How can a binder hold on to a surface where greasy side chains lie among charged and polar ones? Covering the hydrocarbon sheds water, but any polar group buried along with it needs a new partner. This is the problem posed by a PIN domain-containing protein from Candidatus Gottesmanbacteria, approached here with an 86-residue minibinder. All structures and binding outcomes below are computed, not measured.

Target sequence: MISIVDTDALIGLAKPDDPLHARAENIQKRLHDSSARFMLSPTTLAEFSLVGLQRLGVSGVKQTLAVILRSDSIVESVSNGDTRAAFMLYEKQTTKDNSFCDCVVMVLATRLHADCIFSFDQGYTKNGFMLAESFIKKRQ

Starting binder: HDLDRRLDDDDDDDDFDDLDDDEGSKEAFAKKLIRKIRKLLKKIKQTSDPEIKRRYRARVARLFALLGLLFLFSPSFSSRRRRRRR

Predicted complex (target, then binder):
Amino acid sequence: MISIVDTDALIGLAKPDDPLHARAENIQKRLHDSSARFMLSPTTLAEFSLVGLQRLGVSGVKQTLAVILRSDSIVESVSNGDTRAAFMLYEKQTTKDNSFCDCVVMVLATRLHADCIFSFDQGYTKNGFMLAESFIKKRQ
Amino acid sequence: HDLDRRLDDDDDDDDFDDLDDDEGSKEAFAKKLIRKIRKLLKKIKQTSDPEIKRRYRARVARLFALLGLLFLFSPSFSSRRRRRRR
């Protein structure tokens, strides 16, 4: 089973006072207990390193990146083809529902046949992807 | 107040440079996190000011969150029961 991890989940997991922290930890534990493989895009790590500065500070970002890179999570390569496919998704949007980084996550989720996206962003469900919280509820 | 934010402990106890040495194993990194937690718990016991205690407890909570993130992505370093089959 494969779960693609997005920036908001990383912040929620790393920041105990985040409103989503308890939900993020429960999802992570339930996926782990189901032997999930956690995979990330390098664009997610880049986005986290910038967005996380305001939420976690420089040291919090460094600590979280160090943990991710020492874990068994997989940072998946993003090819030129993946990037172009992500841009096609991004360009077709008539509203600003998904960032370019979100589109890369969706391309990887498709190519890797991911069972869910570990995120709370409903933009993924509008594009036909399963969020991790919904995935674990169906498997109870 | 702004002085309380400057006195937030980012200055004193943040030396995570020790955590990214050439020893990249999960076990070594986890031990360094646990050592930091133990140091902070000792500071909590030594402090009578409830506001300073609260700040140290918040840092401890963050370090526990990082340990959770580290361990949930891998088999425990204390248990090795998976083996490859021929």

The binder's third helix lays Leu66, Leu69 and Leu70 against target Val67, and its second helix adds Phe29 and Lys26 nearby. Each trial edits the baseline, meaning the best design so far.

## Trial 1: G24N/P75R

Does G24N/P75R bring about stronger binding than the starting design? Yes, stronger binding is predicted.

Both edits lie in binder loops. Gly24 only grazes target Arg70, and Asn24 finds no lasting partner. Pro75 hardly reaches target Asp72, whereas Arg75 hydrogen-bonds to it through the backbone and rests against target Arg37, despite their like charges. Replacing proline frees a backbone NH, which may help, though neither edit is tested alone. Both enter the baseline.

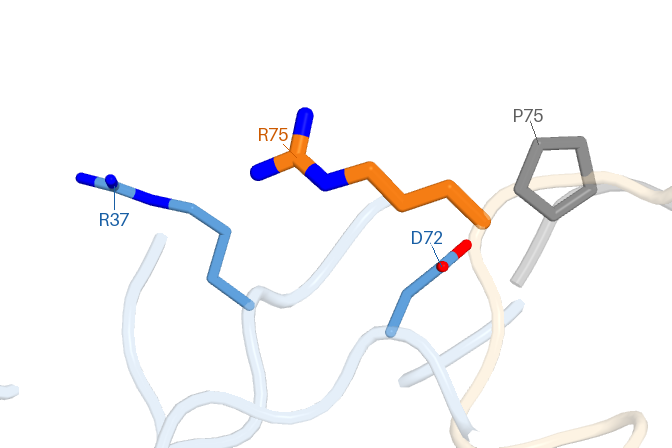
P75R beside target Arg37 and Asp72, with the old side chain in gray, the new one in orange and target residues in blue. Dashes in these pictures mark polar contacts in a single prediction; some don't hold up in repeat predictions, and the text doesn't count them.

## Trial 2: L19A/L70E

Is the L19A/L70E version a better binder than the baseline? No, it is predicted to be far poorer.

Binder Leu19, in a loop, only brushes target Arg70, while Leu70 in the third helix covers target Val67 and Ser71. The variant cannot be placed reliably on the target, so its contacts are unknown. Pressing a carboxylate against valine is a plausible cause, but the alanine may contribute. The baseline stays.

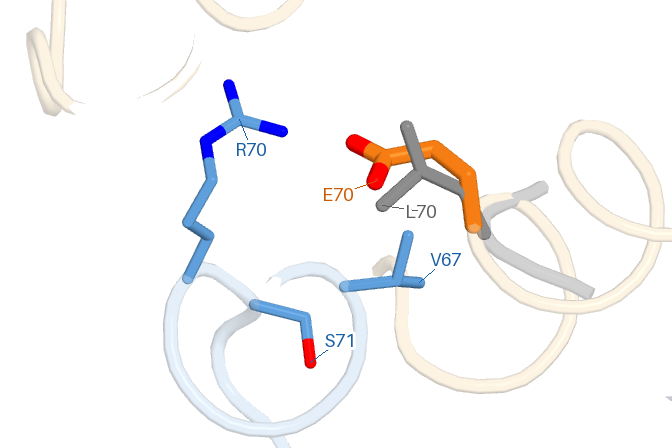
L70E with target Val67, Arg70 and Ser71.

## Trial 3: D17Y

Does D17Y raise, lower or preserve binding? It roughly preserves predicted binding.

Binder Asp17 has no steady partner, while a tyrosine at this loop position lies against target Lys62 and Gln63. The neighboring binder Phe16, however, loses its contact with target Ala66. Gains and losses along this loop may cancel, and the edit is not kept.

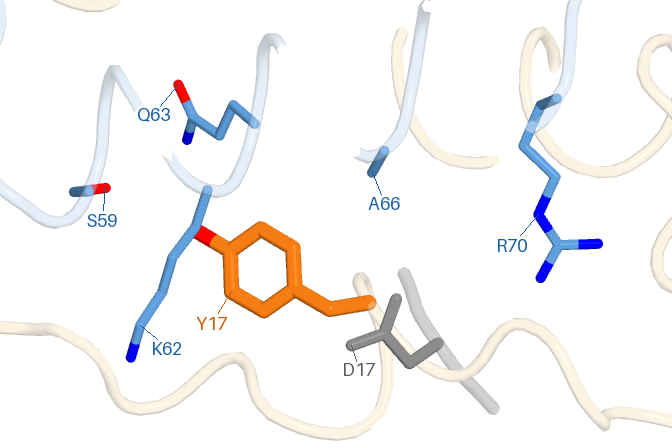
D17Y with target Ser59, Lys62, Gln63, Ala66 and Arg70.

## Trial 4: F29Y/S74T

Does the F29Y/S74T variant bind less or more avidly than the baseline? Less avidly, according to the prediction.

In the binder's second helix, Tyr29 keeps phenylalanine's contacts with target Ala66 and Arg70 and adds Val67. In the loop after the third helix, Thr74 still touches target Asp72 but lacks the hydrogen bond from Ser74's backbone to target His32. Either a branched side chain in this loop or a hydroxyl near the nonpolar patch could be costly. Both edits are dropped.

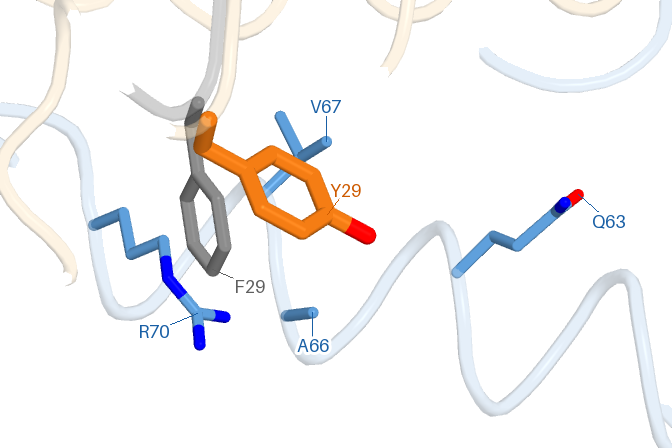
F29Y with target Gln63, Ala66, Val67 and Arg70.

## Trial 5: L19D/S74N

What is the likely effect of L19D/S74N? A large loss in predicted binding.

Binder Asp19 makes no steady contact, not even with the oppositely charged target Arg70. Asn74, like threonine, stays against target Asp72 but loses the bond to His32. Binder Phe73 also loses its backbone pairing with target Ser73, and Phe16 leaves target Ala66. This suggests that the loop needs serine's small size, although the aspartate's share is unresolved. The baseline is unchanged.

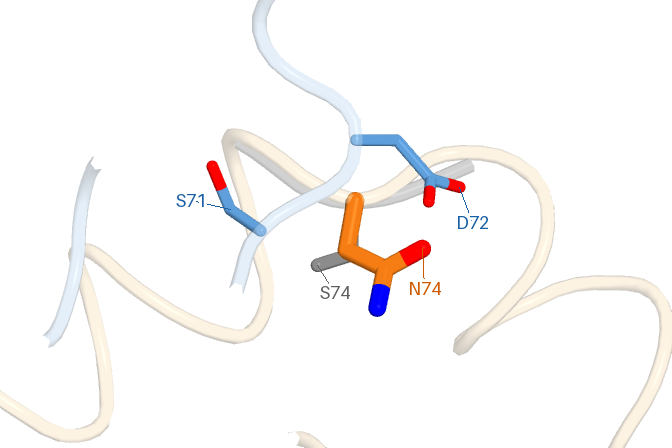
S74N with target Ser71 and Asp72.

## Trial 6: L33F/R62K

For binding, is L33F/R62K an upgrade or a downgrade? Neither; it is predicted to be a sideways move.

Phe33 reaches from the binder's second helix to target Val67, where Leu33 had no steady contact, but binder Leu66 loses its own contact with that valine. In the third helix, Lys62 gives up arginine's contact with target Leu56 and only skims Pro16 and Gln63. The ring may simply trade one cover of Val67 for another. Neither edit is retained.

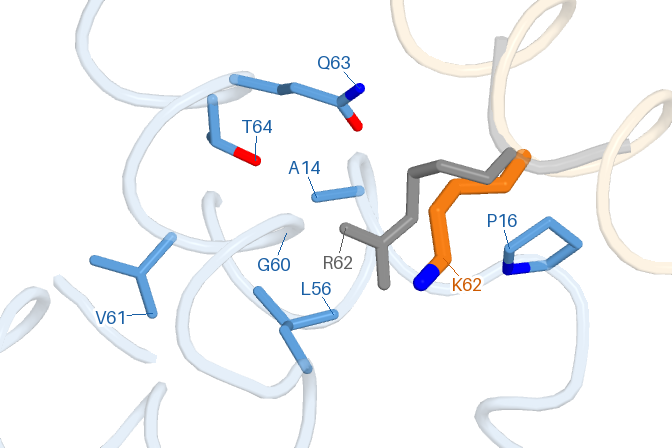
R62K with target residues including Pro16, Leu56, Gly60 and Gln63.

## Trial 7: F29H/L70M

Does F29H/L70M bind more strongly than the baseline? No, predicted binding weakens.

Binder His29 touches target Val67 and Arg70 but loses Ala66, and Met70 keeps target Val67 but loses Ser71. The backbone pairing of binder Phe73 with target Ser73 also disappears. A more polar ring and a more flexible chain may fit this patch less snugly, though their effects cannot be separated. Both are discarded.

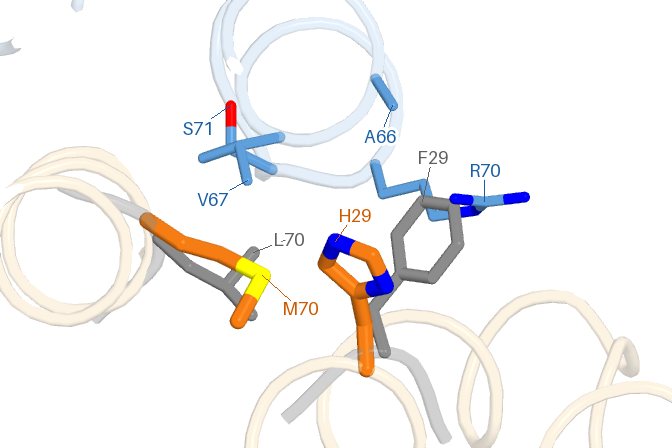
F29H and L70M with target Ala66, Val67, Arg70 and Ser71.

## Trial 8: L72Y

Is the L72Y version a better binder than the baseline? Yes, it is predicted to be better.

Near the end of the binder's third helix, leucine and tyrosine both contact target Gln28, Lys29 and His32. A broad ring with a polar tip plausibly suits these polar side chains better. Its neighbors adjust too: binder Phe71 settles against target His32, and Phe73 exchanges target Leu10 for Leu13. Tyr72 joins the baseline.

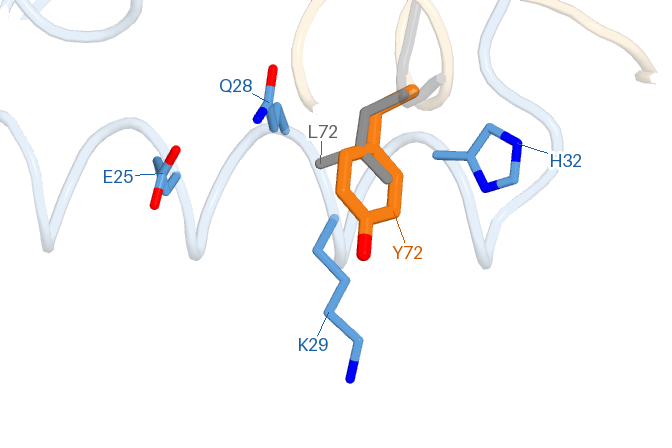
L72Y with target Glu25, Gln28, Lys29 and His32.

## Trial 9: E23Q/G68K

Does E23Q/G68K raise, lower or preserve binding? It raises predicted binding.

Binder Gly68, in the third helix, scarcely meets target Gln28, while Lys68 extends to form a salt bridge with target Glu25. Lysine also generally favors a helix more than glycine does. In the loop, Gln23 loses Glu23's faint contact with target Arg70. The salt bridge is the likelier explanation, but it is not isolated. Both edits carry forward.

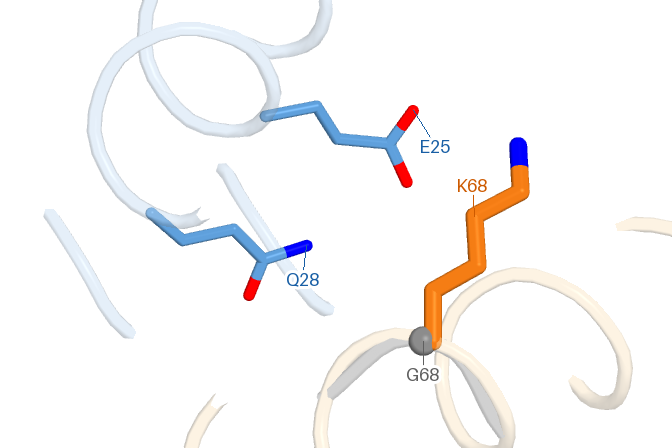
G68K with target Glu25 and Gln28.

## Trial 10: L66N

Does the L66N variant bind less or more avidly than the baseline? About equally avidly, the prediction says.

Binder Leu66 lies against target Ala14, Gln63, Thr64 and Val67. Asparagine loses Ala14 but hydrogen-bonds to Gln63 and Thr64 while still touching Val67. This partly polar spot appears to accept either side chain, and the baseline keeps leucine.

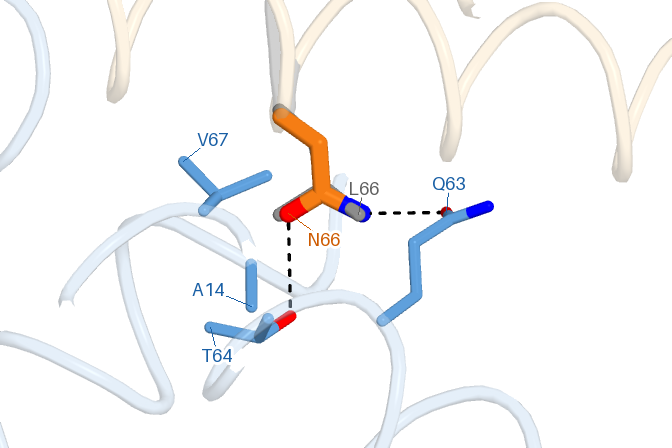
L66N with target Ala14, Gln63, Thr64 and Val67.

## Trial 11: Y72I

What is the likely effect of Y72I? A loss in predicted binding.

Binder Ile72 keeps target Gln28 and His32 and reaches Phe38, but loses Lys29. Nearby, binder Phe73 leaves target Phe118, and Ser74 loses its bond to His32. Tyrosine outperforms both leucine and isoleucine in these models, suggesting that the position benefits from more than hydrocarbon bulk. Tyr72 stays.

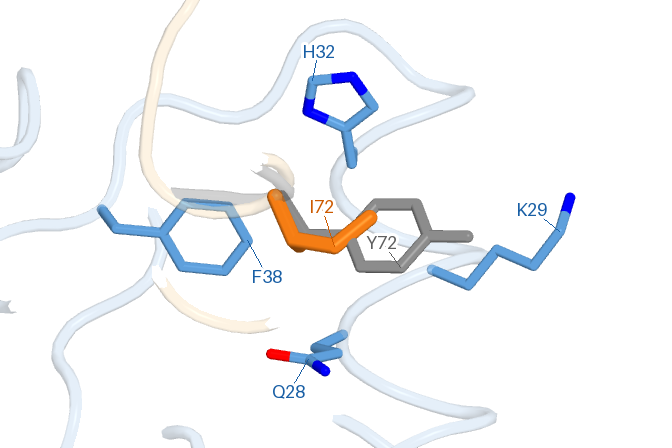
Y72I with target Gln28, Lys29, His32 and Phe38.

## Trial 12: L19E

Is L19E an upgrade or a downgrade? Neither; predicted binding is about level.

Binder Glu19 forms a salt bridge with target Arg70, which leucine only grazes. An ion pair on a flexible loop may gain little over leaving both charges in water. The edit is not adopted.

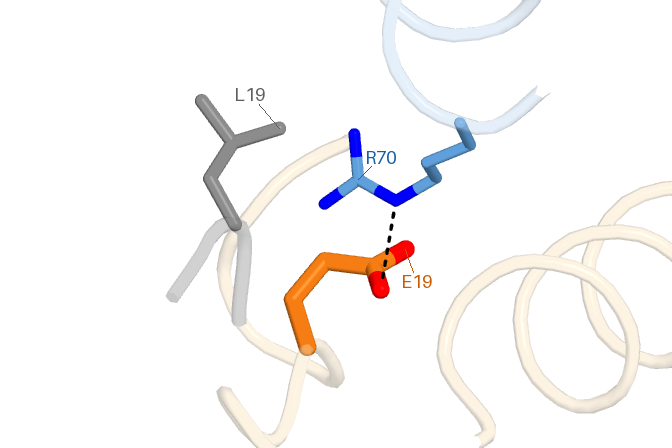
L19E beside target Arg70, with the old binder laid onto the new pose.

## Trial 13: L66N/L69M

Does L66N/L69M bring about stronger binding? No; predicted binding roughly matches the baseline.

Binder Asn66 now touches only target Val67, without its earlier hydrogen bonds, so those bonds may not be why it is tolerated. Met69 leaves Val67 for target Leu13, Ala14 and Thr64, and its backbone bonds to Gln28. The longer chain seems to redistribute the packing without improving it. Both leucines remain in the baseline.

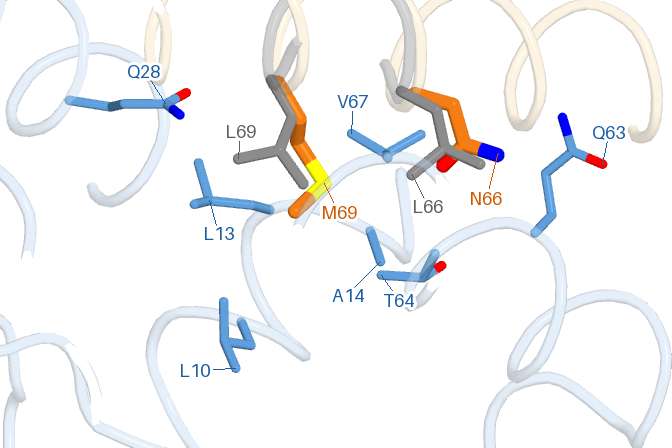
L66N and L69M with target residues including Leu13, Ala14, Gln28, Thr64 and Val67.

## Trial 14: A65Y/R75V

Is the A65Y/R75V version a better binder than the baseline? No, it is predicted to be poorer.

Binder Ala65, in the third helix, only skims the target. Tyr65 lies against target His21 and hydrogen-bonds to Glu25 and the backbone of Leu13. Val75 keeps the backbone bond to target Asp72 and removes the like-charge pairing with Arg37.

These changes look helpful, but binder Ala61 loses target Pro16, and Arg62 loses Gly60 and its bond to the Leu56 backbone. The bulky ring may pry this part of the helix away, although the valine could also be responsible. Neither edit is kept.

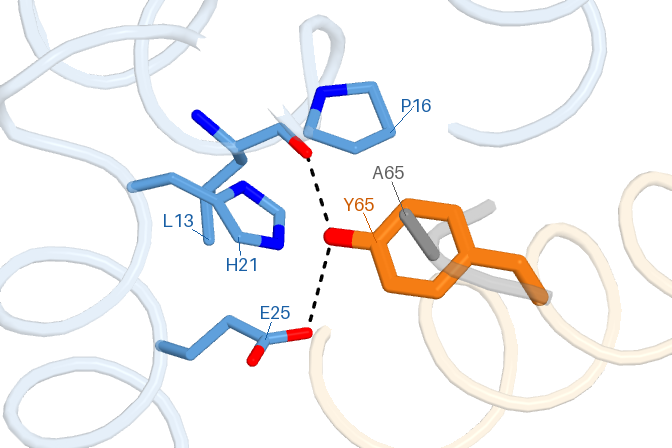
A65Y with target Leu13, Pro16, His21 and Glu25.

## Trial 15: D18S/L19E

Does D18S/L19E raise, lower or preserve binding? It is expected to preserve it, more or less.

Binder position 18 has no steady contact as aspartate or serine. Glu19 has none here either, which suggests that its salt bridge to target Arg70 is easily lost. The baseline stands.

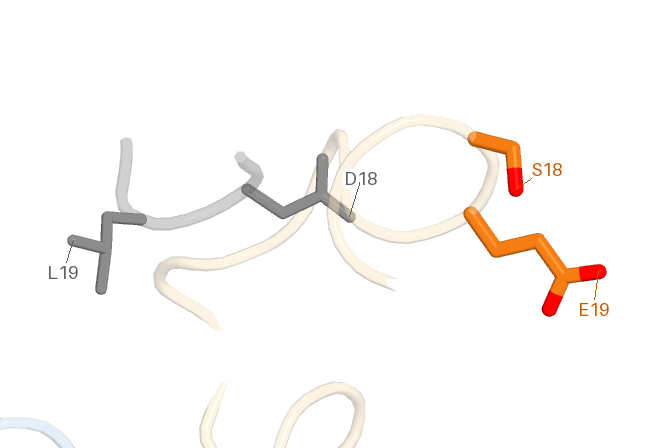
D18S and L19E, with the old binder laid onto the new pose and no target residue near enough to draw.

## Trial 16: F71I

Does the F71I variant bind less or more avidly than the baseline? About equally avidly in the model.

Binder Phe71, in the third helix, rests against target His32, which isoleucine hardly reaches. That contact seems dispensable, perhaps because binder Tyr72 also covers the histidine. The edit is not carried forward.

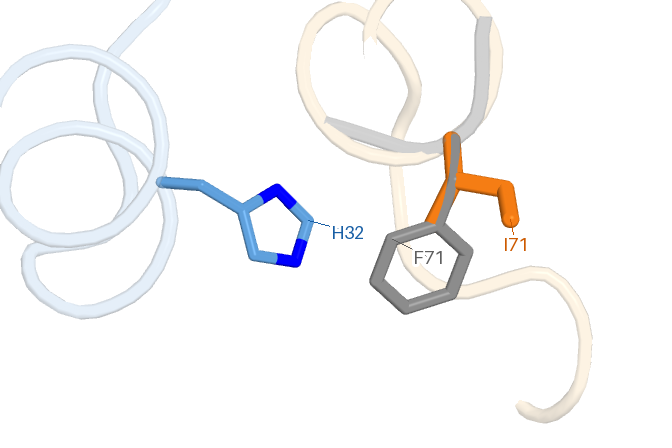
F71I beside target His32.

## Trial 17: L19E/R54A

What is the likely effect of L19E/R54A? No real change in predicted binding.

Binder Glu19 again finds no steady partner. Position 54, in the third helix, has none as arginine or alanine, so there is little interface to lose. The baseline is retained.

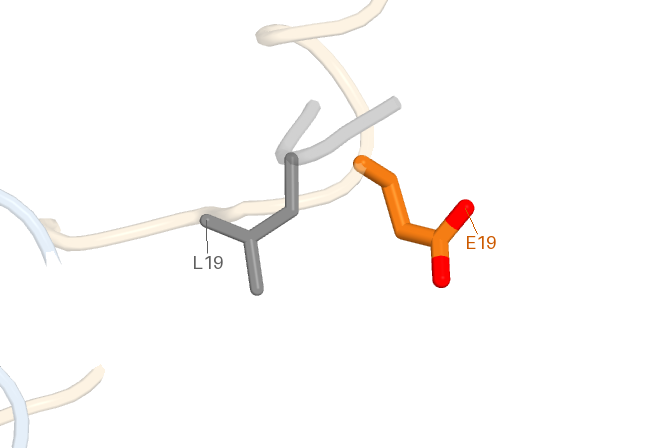
L19E, with the old binder laid onto the new pose and no target residue near enough to draw.

## What the target wants

The best design comes from trial 9. It carries E23Q/G24N/G68K/L72Y/P75R, has a confidently modelled interface and is predicted to bind far better than the start.

Final binder: HDLDRRLDDDDDDDDFDDLDDDQNSKEAFAKKLIRKIRKLLKKIKQTSDPEIKRRYRARVARLFALLKLLFYFSRSFSSRRRRRRR

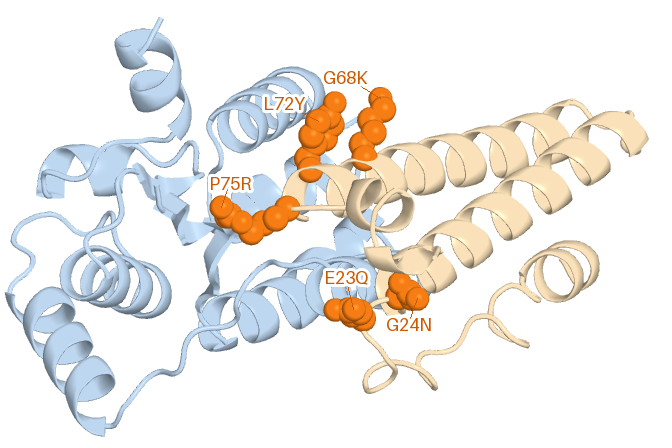
The whole final complex, with the target in pale blue, the binder in pale orange and the side chains that differ from the start as orange spheres.

The predictions favor nonpolar cover around target Val67, supplied by binder Phe29, Leu66, Leu69 and Leu70. Position 66 tolerates asparagine, and 69 accepts methionine alongside it, but every variant altering 29 or 70 fares worse, always with a second edit present.

Against target Gln28, Lys29 and His32, they favor tyrosine at binder position 72, the clearest benefit from a single edit. Lys68, paired with target Glu25, is favored together with Gln23. Binder Phe73, never varied, contacts target Val5, Leu13, Phe38 and Phe118. Its backbone and those of Ser74 and Arg75 hydrogen-bond to the target around His32, Asp72 and Ser73. Binder Lys26 adds a salt bridge to Asp72, and Arg62 a bond to the Leu56 backbone.

With the caution that paired edits leave the cause uncertain, the predictions favor avoiding a charge at binder position 70, anything larger than serine at 74, and a bulky ring at 65 combined with valine at 75. Extra contacts from the loop at positions 17 to 19 bring no predicted gain.